# Designing a minibinder against peptidylprolyl isomerase

Target, peptidylprolyl isomerase: MGVTRTVVREGAGRTPNAGEVVKAHYTGRLKDSGHEFDSSRDRGKPLTFVIGIGSVIKGWDEGISEMKLGEASTLHVTSDYGYGREGAGPIPPNADLEFDVELVAIGNDAIPGNSSVSTCEAFGIQLCAVQ

Starting binder, the first current lead: VVDVSKVSEEDLRLFRSFYEQVKDSLDEEERREFLADQARWLLSLITGKMYIPGGPPTEDVKRVLEVGEEFLKRMENQ

Predicted starting complex, target first:
């Protein structure tokens, strides 16, 4: 299989449908060297993208489609489900990839603490427990 | 140089549809970033290459983004 998923932290919600807009944090590494080539966390906000239409690599379309809202997982992506023989930027040709992914929103559904307002005053005590 | 005339009207309608789903939930910076990523998707359809999402747009991405934005503006005036 071109993508496999290792669940790190289970989510508690629905999975996304093809054509939905989702938000996810990710960190991508070259599998062979462990070299990090990209991270949404370095940019300070999750990536917003359309799942299931080929707007992202195939390993993401298939792997993230199985993730529940709030799940954190590592995706193990073979090069043909990634950037293939062409590579892309810092990713060499035929590179197998690993992505640490956290699915933080599906459409208007978001995990607590990742909404636009996430304070004790706004939503009670549950968000304070993680701060 | 990318040939932006290869971007089909069908794909532009999808580009618009996806943006319309989210624009009201995004701030201005997030809208720009989303549209740039959608332009990368359109570019991938005509080049056959996959592009890393995020970051500043390249010249080819900017050209495709301009086509998408012109389409959005034209649809507002219908």
């Amino acid at each position: 299989m071109g993508v496999t998923r290792t669940v790190v932290r289970e989510g508690a919600g629905r999975t996304p449908n093809a054509g939905e807009v989702v938000k996810a944090h990710y960190t991508g590494r070259l599998k062979d060297s462990g070299h990090e080539f990209d991270s949404s966390r370095d940019r300070g906000k999750p990536l917003t993208f359309v799942i299931g239409i080929g707007s992202v690599i195939k390993g993401w379309d298939e792997g993230i489609s199985e993730m529940k809202l709030g799940e954190a997982s590592t995706l193990h992506v073979t090069s043909d489900y990634g950037y293939g023989r062409e590579g892309a930027g810092p990713i060499p040709p035929n590179a197998d990839l690993e992505f640490d992914v956290e699915l933080v929103a599906i459409g208007n559904d978001a995990i607590p603490g990742n909404s636009s307002v996430s304070t004790c005053e706004a939503f009670g005590i549950q968000l304070c427990a993680v701060q | 140089v990318v040939d932006v005339s290869k971007v089909s009207e069908e794909d532009l309608r999808l580009f618009r549809s996806f943006y319309e789903q989210v624009k009201d939930s995004l701030d201005e910076e997030e809208r720009r970033e989303f549209l740039a990523d959608q332009a990368r998707w359109l570019l991938s359809l005509i080049t056959g290459k996959m592009y890393i999402p995020g970051g500043p747009p390249t010249e080819d991405v900017k050209r495709v983004l301009e086509v998408g934005e012109e389409f959005l503006k034209r649809m507002e005036n219908q």

No laboratory binding data enter this account; every structure and every effect described is a computed prediction.

## The two helices and the Pro53 loop

Trial 1 combined Phe18Met, Asp37Pro and Trp41Arg in the binder. Together they were predicted to hurt binding to the target severely, so the starting binder remained the current lead. In that lead, Phe18 on helix 1 lay against the target's Gly19, Val50 and Ile53. On helix 2, Trp41 covered the target's Ile53 and Ser55, while Asp37 only grazed Leu47 and Thr48. The model of the variant was too uncertain for any replacement contacts to be read. Proline fits poorly inside a helix, so Asp37Pro may have disturbed helix 2, but the trial could not divide the blame among the three mutations.

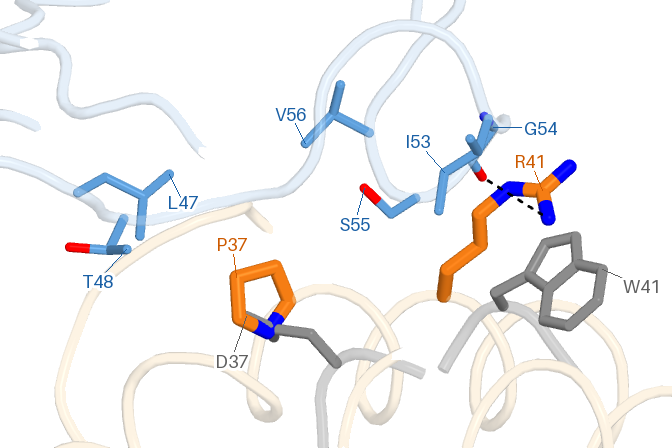
Close-up of Trp41Arg and Asp37Pro, with the old side chains gray, the new ones orange, and the target's Leu47, Thr48, Ile53, Gly54, Ser55 and Val56 blue. Throughout, dashed lines are the polar contacts of just the one model drawn; only those that persist from model to model count as bonds in the text.

Trial 2 paired Phe18Val on helix 1 with Pro53Val in the loop after helix 2. Predicted binding worsened plainly, and the current lead was kept. Val18 lost the target's Gly19 and Ile53 and kept only a faint touch on Val50. At the other site, Val53 still rested against the target's Leu47, as Pro53 had. The visible loss was therefore at position 18, where valine is smaller than phenylalanine and probably filled less of the space. Because the mutations came together, a cost from Pro53Val could not be excluded.

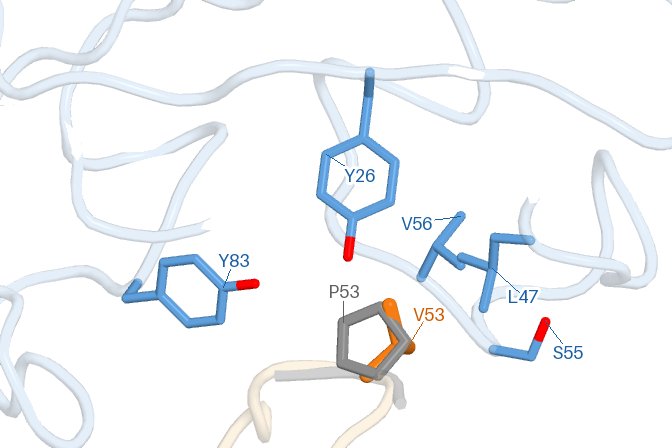
Close-up of Pro53Val, showing the target's Tyr26, Leu47, Ser55, Val56 and Tyr83.

Trial 3 tested Ser25His, near the end of helix 1. This variant was predicted to bind the target about as tightly as the current lead, which was not replaced. The serine side chain had made no lasting contact with the target, and the histidine managed only a light touch on the target's Asn108. So slight a contact probably added little.

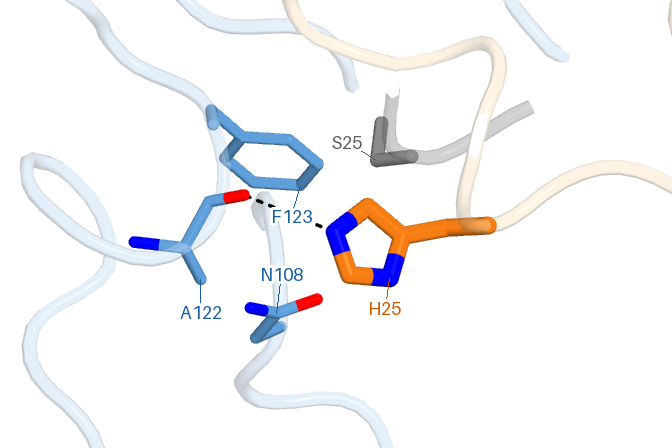
Close-up of Ser25His, showing the target's Asn108, Ala122 and Phe123.

Trial 4 made a single change, Pro53Lys. With it present, the binder's hold on the target was predicted to loosen drastically, and the mutation was not carried forward. Pro53 had sat against the target's Leu47, a nonpolar partner. No dependable placement emerged for Lys53, so its new surroundings remained unknown. A likely reason for the drop is that lysine brought a positive charge to a spot that had held a compact, nonpolar side chain.

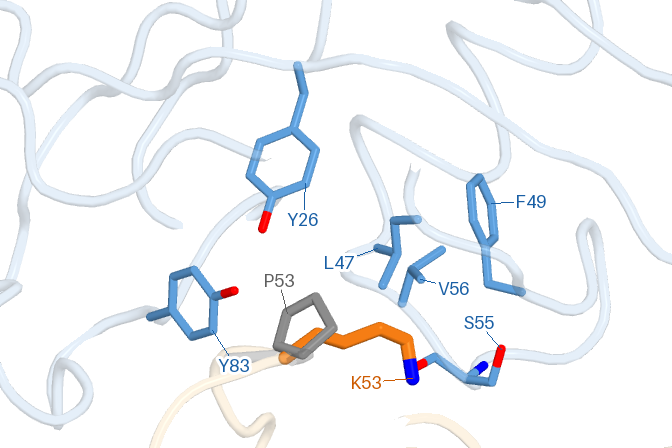
Close-up of Pro53Lys, showing the target's Tyr26, Leu47, Phe49, Ser55, Val56 and Tyr83.

## Phe34, position 37 and the Met50 loop

Trial 5 joined Phe34His on helix 2 to Met50Trp in the following loop. With both in place, the predicted affinity of the binder for the target fell sharply, and the current lead stood. Phe34 had lain against the target's Thr48 and Val50, and Met50 against Val56, Ile57 and Tyr83. The variant's pose was not reliable enough to show what became of these contacts. Histidine is more polar than phenylalanine and tryptophan is bulkier than methionine, so either swap might have been harmful; the trial did not separate them.

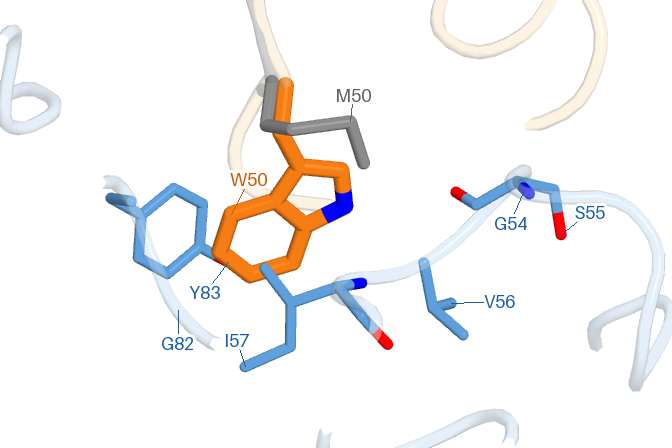
Close-up of Met50Trp, with the variant laid onto the earlier design's pose and the target's Gly54, Ser55, Val56, Ile57, Gly82 and Tyr83 shown.

Trial 6 returned to position 37 with Asp37Gln alone. Predicted binding to the target was much higher, and the variant became the current lead. Where Asp37 had only brushed the target's Leu47 and Thr48, the Gln37 side chain formed a hydrogen bond to the backbone of the target's Ser55. Elsewhere, the binder's Glu30 gained a salt bridge with the target's Lys23, while Glu33 lost its salt bridge with Lys45. Exchanging a negative charge for a neutral side chain that can still form hydrogen bonds probably suited this site better.

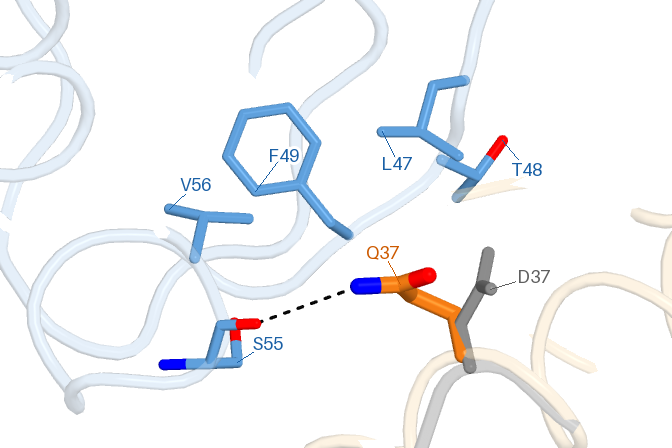
Close-up of Asp37Gln, showing the target's Leu47, Thr48, Phe49, Ser55 and Val56.

Trial 7 applied Phe34Tyr and Gln37Lys to this new lead. The pair was predicted to hurt binding to the target badly, and neither mutation was kept. Before the change, Phe34 lay among the target's Val21, Thr48, Phe49 and Val50, and Gln37 held its hydrogen bond to the Ser55 backbone. The model gave no trustworthy position for either new side chain. The tyrosine hydroxyl may have been unwelcome in a mostly nonpolar setting, and Lys37 introduced a positive charge, but the two effects could not be told apart.

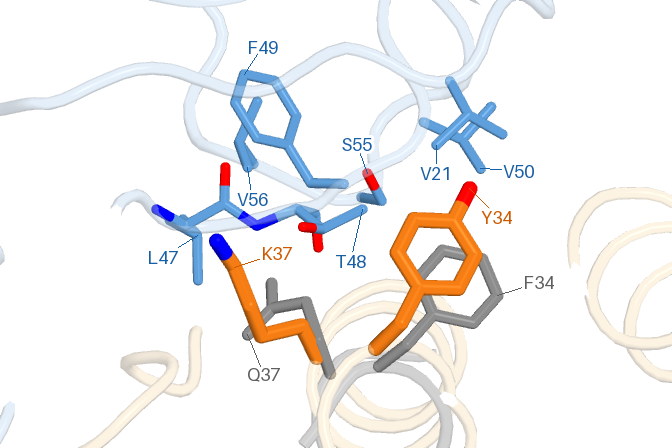
Close-up of Phe34Tyr and Gln37Lys, with the variant laid onto the earlier design's pose and the target's Val21, Leu47, Thr48, Phe49, Val50, Ser55 and Val56 shown.

## Helix 1, Leu26 and the loop near Tyr83

Trial 8 combined Gln21Tyr on helix 1 with Leu26Gly in the loop between the helices. Predicted binding worsened greatly, leaving the current lead in place. This happened despite many new contacts. Gln21 had only skimmed the target's Gly19 and Val21, whereas the Tyr21 side chain formed hydrogen bonds to Asn108 and to the backbone of Val117, and nestled against Ile111, Ser115, Val117, Thr119, Ala122 and Phe123. The binder's Phe18 also reached Phe123, but its Val22 lost the target's Val21. Gly26 gave up leucine's light touch on Lys23. The contacts do not explain the result; losing leucine's nonpolar side chain may have mattered, perhaps within the binder itself.

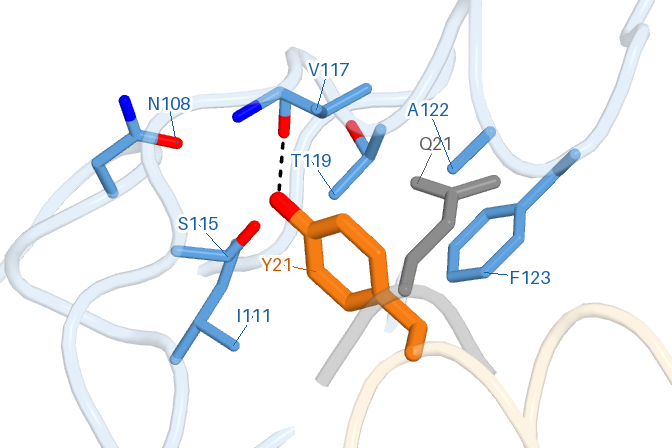
Close-up of Gln21Tyr, with the old binder laid onto the new pose and the target's Asn108, Ile111, Ser115, Val117, Thr119, Ala122 and Phe123 shown.

Trial 9 tested Trp41Leu together with Ile52Met. The double variant was predicted to bind the target less tightly than the current lead, by a plain margin, and was set aside. Leu41 kept the target's Ser55 but lost Ile53. Met52 held on to Asp38, Tyr83, Ala88, Pro90 and Ile91, which Ile52 had already contacted, and added Phe37. The smaller leucine probably covered less of the target than tryptophan had, although a cost from Ile52Met remained possible.

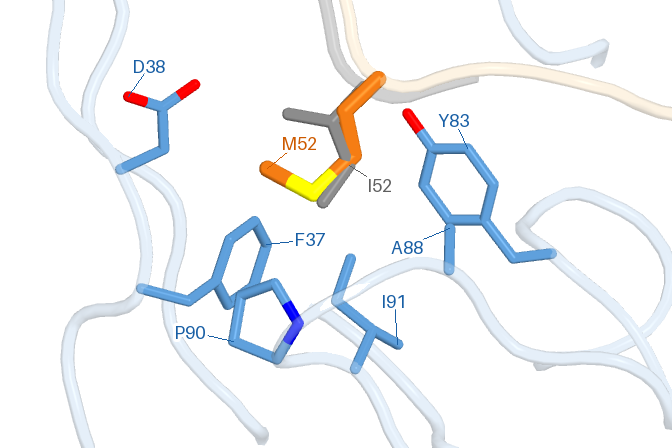
Close-up of Ile52Met, showing the target's Phe37, Asp38, Tyr83, Ala88, Pro90 and Ile91.

Trial 10 examined position 26 by itself, with Leu26Gln. With this mutation present, the binder's hold on the target was predicted to loosen severely, and the current lead did not change. Gln26 lost the faint contact with the target's Lys23, while the binder's Gln21 settled against Val21 and its Gln37 against Phe49. These small shifts do not account for so large a drop. As with Leu26Gly, a nonpolar side chain had been removed, so Leu26 may matter more to the binder's own shape than to direct contact.

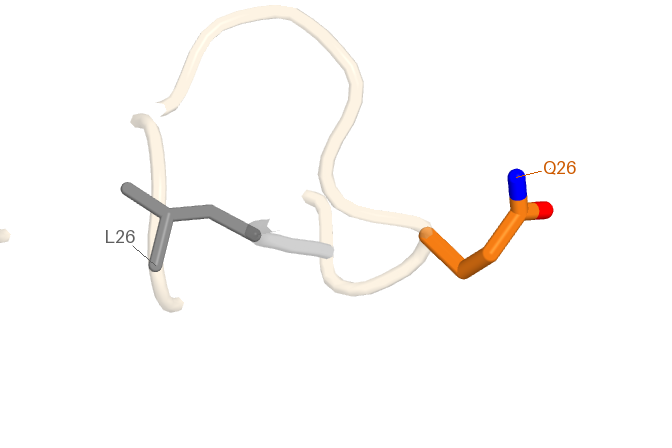
Close-up of Leu26Gln, with the old binder laid onto the new pose; no target residue was close enough to be drawn.

Trial 11 changed only the Met50 loop, with Met50Ile. The predicted affinity of the binder for the target fell plainly, and methionine was retained. Ile50 still met the target's Val56, Ile57 and Tyr83, just as Met50 had, and the binder's Gln21 gained contact with Val21. The list of partners therefore does not reveal the cause. Isoleucine is shorter and less flexible than methionine, and may have filled the same site less well.

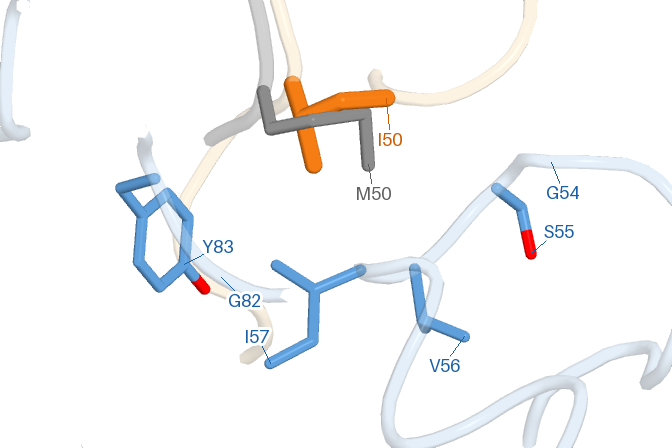
Close-up of Met50Ile, showing the target's Gly54, Ser55, Val56, Ile57, Gly82 and Tyr83.

Trial 12 isolated position 18 with Phe18Leu. Predicted binding to the target was plainly lower, so Phe18 stayed in the current lead. Leu18 kept the target's Val50 but lost Gly19 and Ile53. Leucine is nonpolar, like phenylalanine, but lacks its broad aromatic ring, which probably explains the reduced coverage.

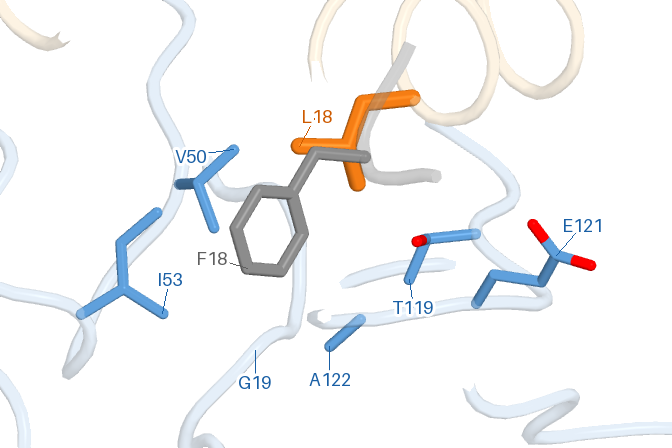
Close-up of Phe18Leu, showing the target's Gly19, Val50, Ile53, Thr119, Glu121 and Ala122.

Trial 13 combined Phe18Tyr with Ile52Leu. The pair was predicted to help binding to the target, a plain gain, and both mutations entered the current lead. Tyr18 kept the aromatic ring and all of Phe18's partners: Gly19, Val50 and Ile53. Leu52 kept Tyr83, Pro90 and Ile91, gained Phe37, and gave up Asp38 and Ala88. The move toward nonpolar partners may have helped at position 52, but the gain belonged to the pair, and neither mutation could claim it alone.

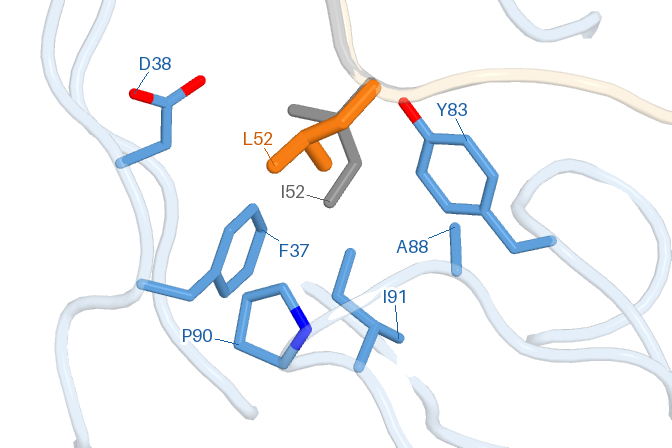
Close-up of Ile52Leu, showing the target's Phe37, Asp38, Tyr83, Ala88, Pro90 and Ile91.

## Helix 2 and the target's Lys45 and Val21

Trial 14 introduced Ala36Ile on helix 2. Predicted binding held at about the same level, and the current lead was left as it was. Neither alanine nor the larger isoleucine made lasting contact with the target, which probably explains the small effect.

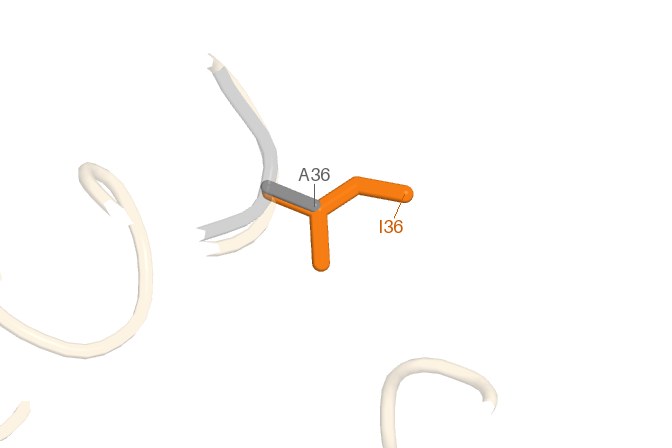
Close-up of Ala36Ile; no target residue was close enough to be drawn.

Trial 15 brought together Arg16His and Val22Ala on helix 1 and Glu33Met on helix 2. This variant was predicted to bind the target more tightly than the current lead, again by a plain margin, and replaced it. Position 16 had no steady target contact before or after. Ala22 still met the target's Val21, and the neighboring Gln21 now rested there too, its side chain hydrogen-bonded to the Val21 backbone. Met33 lay against the target's Lys45, which Glu33 had merely grazed. The salt bridge with Lys45 passed from the binder's Glu29 to Glu30. The smaller Ala22 may have made room for Gln21, but the credit remained shared among the three mutations.

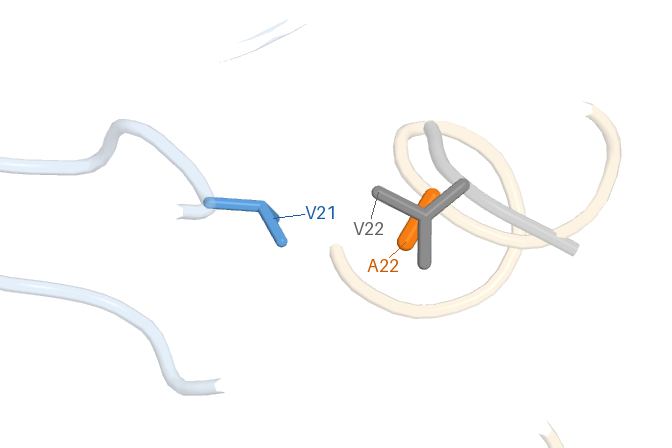
Close-up of Val22Ala, showing the target's Val21.

Trial 16 combined Ala22Val, Gln38Met and Leu52Ile. With all three present, the binder's hold on the target was predicted to loosen plainly, and none was carried forward. Val22 still met the target's Val21, and Met38 made firmer contact with Val50 than Gln38 had. Ile52 regained Asp38 and Ala88, lost Phe37, and kept Tyr83, Pro90 and Ile91. The Gln37 side chain again hydrogen-bonded to the Ser55 backbone, but Gln21 lost its contacts with Val21, and Phe34 lost Phe49. The bulkier Val22 may have displaced Gln21, though the trial did not isolate that effect.

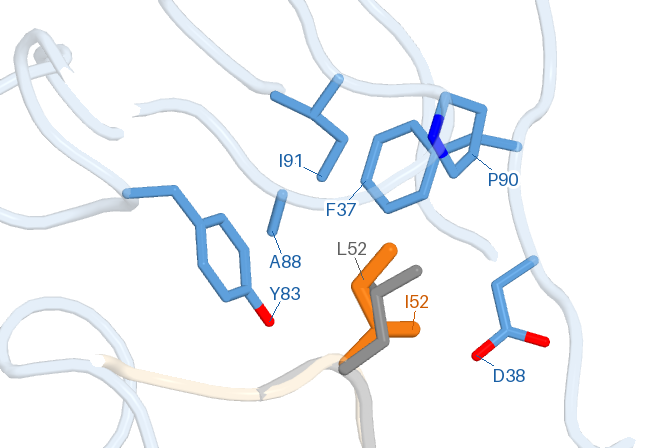
Close-up of Leu52Ile, showing the target's Phe37, Asp38, Tyr83, Ala88, Pro90 and Ile91.

## The final modelled complex

The best design overall was the lead from trial 15. It carried Arg16His, Phe18Tyr, Val22Ala, Glu33Met, Asp37Gln and Ile52Leu, and was predicted to bind far better than the starting binder.

Final binder: VVDVSKVSEEDLRLFHSYYEQAKDSLDEEERRMFLAQQARWLLSLITGKMYLPGGPPTEDVKRVLEVGEEFLKRMENQ

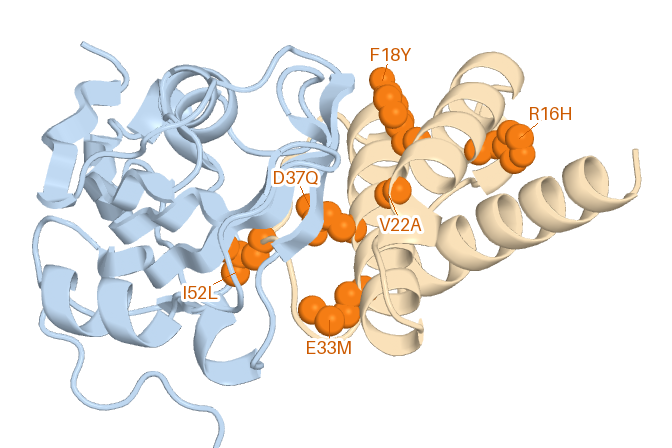
The whole final complex, with the target pale blue, the binder pale orange, and the side chains that differ from the start shown as orange spheres.

## What this target wants from a binder

The predictions favor an aromatic side chain at position 18, facing the target's Gly19, Val50 and Ile53. Leucine alone did worse there, and valine and methionine appeared only in losing combinations. Phe34, among Val21, Thr48, Phe49 and Val50, and Trp41, against Ile53 and Ser55, also appear worth keeping, though their replacements were never tested alone.

In the loop, the predictions favor Met50 beside Val56, Ile57 and Tyr83, and Pro53 beside Leu47. Lysine at 53 looked especially costly. Leucine suited position 52, near Phe37, Tyr83, Pro90 and Ile91, but the evidence came only from combined mutations. Leu26 is best preserved even though it hardly meets the target.

At position 37, neutral glutamine was clearly favored over aspartate, while proline and lysine failed in company with other changes. Its hydrogen bond to Ser55 is not a sure guide: the final model shows Gln37 against Leu47 instead, and the bond's return in trial 16 did not rescue that variant.

Acidic side chains suit the target's Lys23 and Lys45, with Glu30 bridging both in the final model and Asp27 also pairing with Lys45. Not every nearby position needs a charge, since Met33 was part of a winning combination. A small Ala22 beside Gln21 may suit Val21. Above all, new contacts alone are a poor guide: Tyr21 gained many in a variant predicted to bind far worse.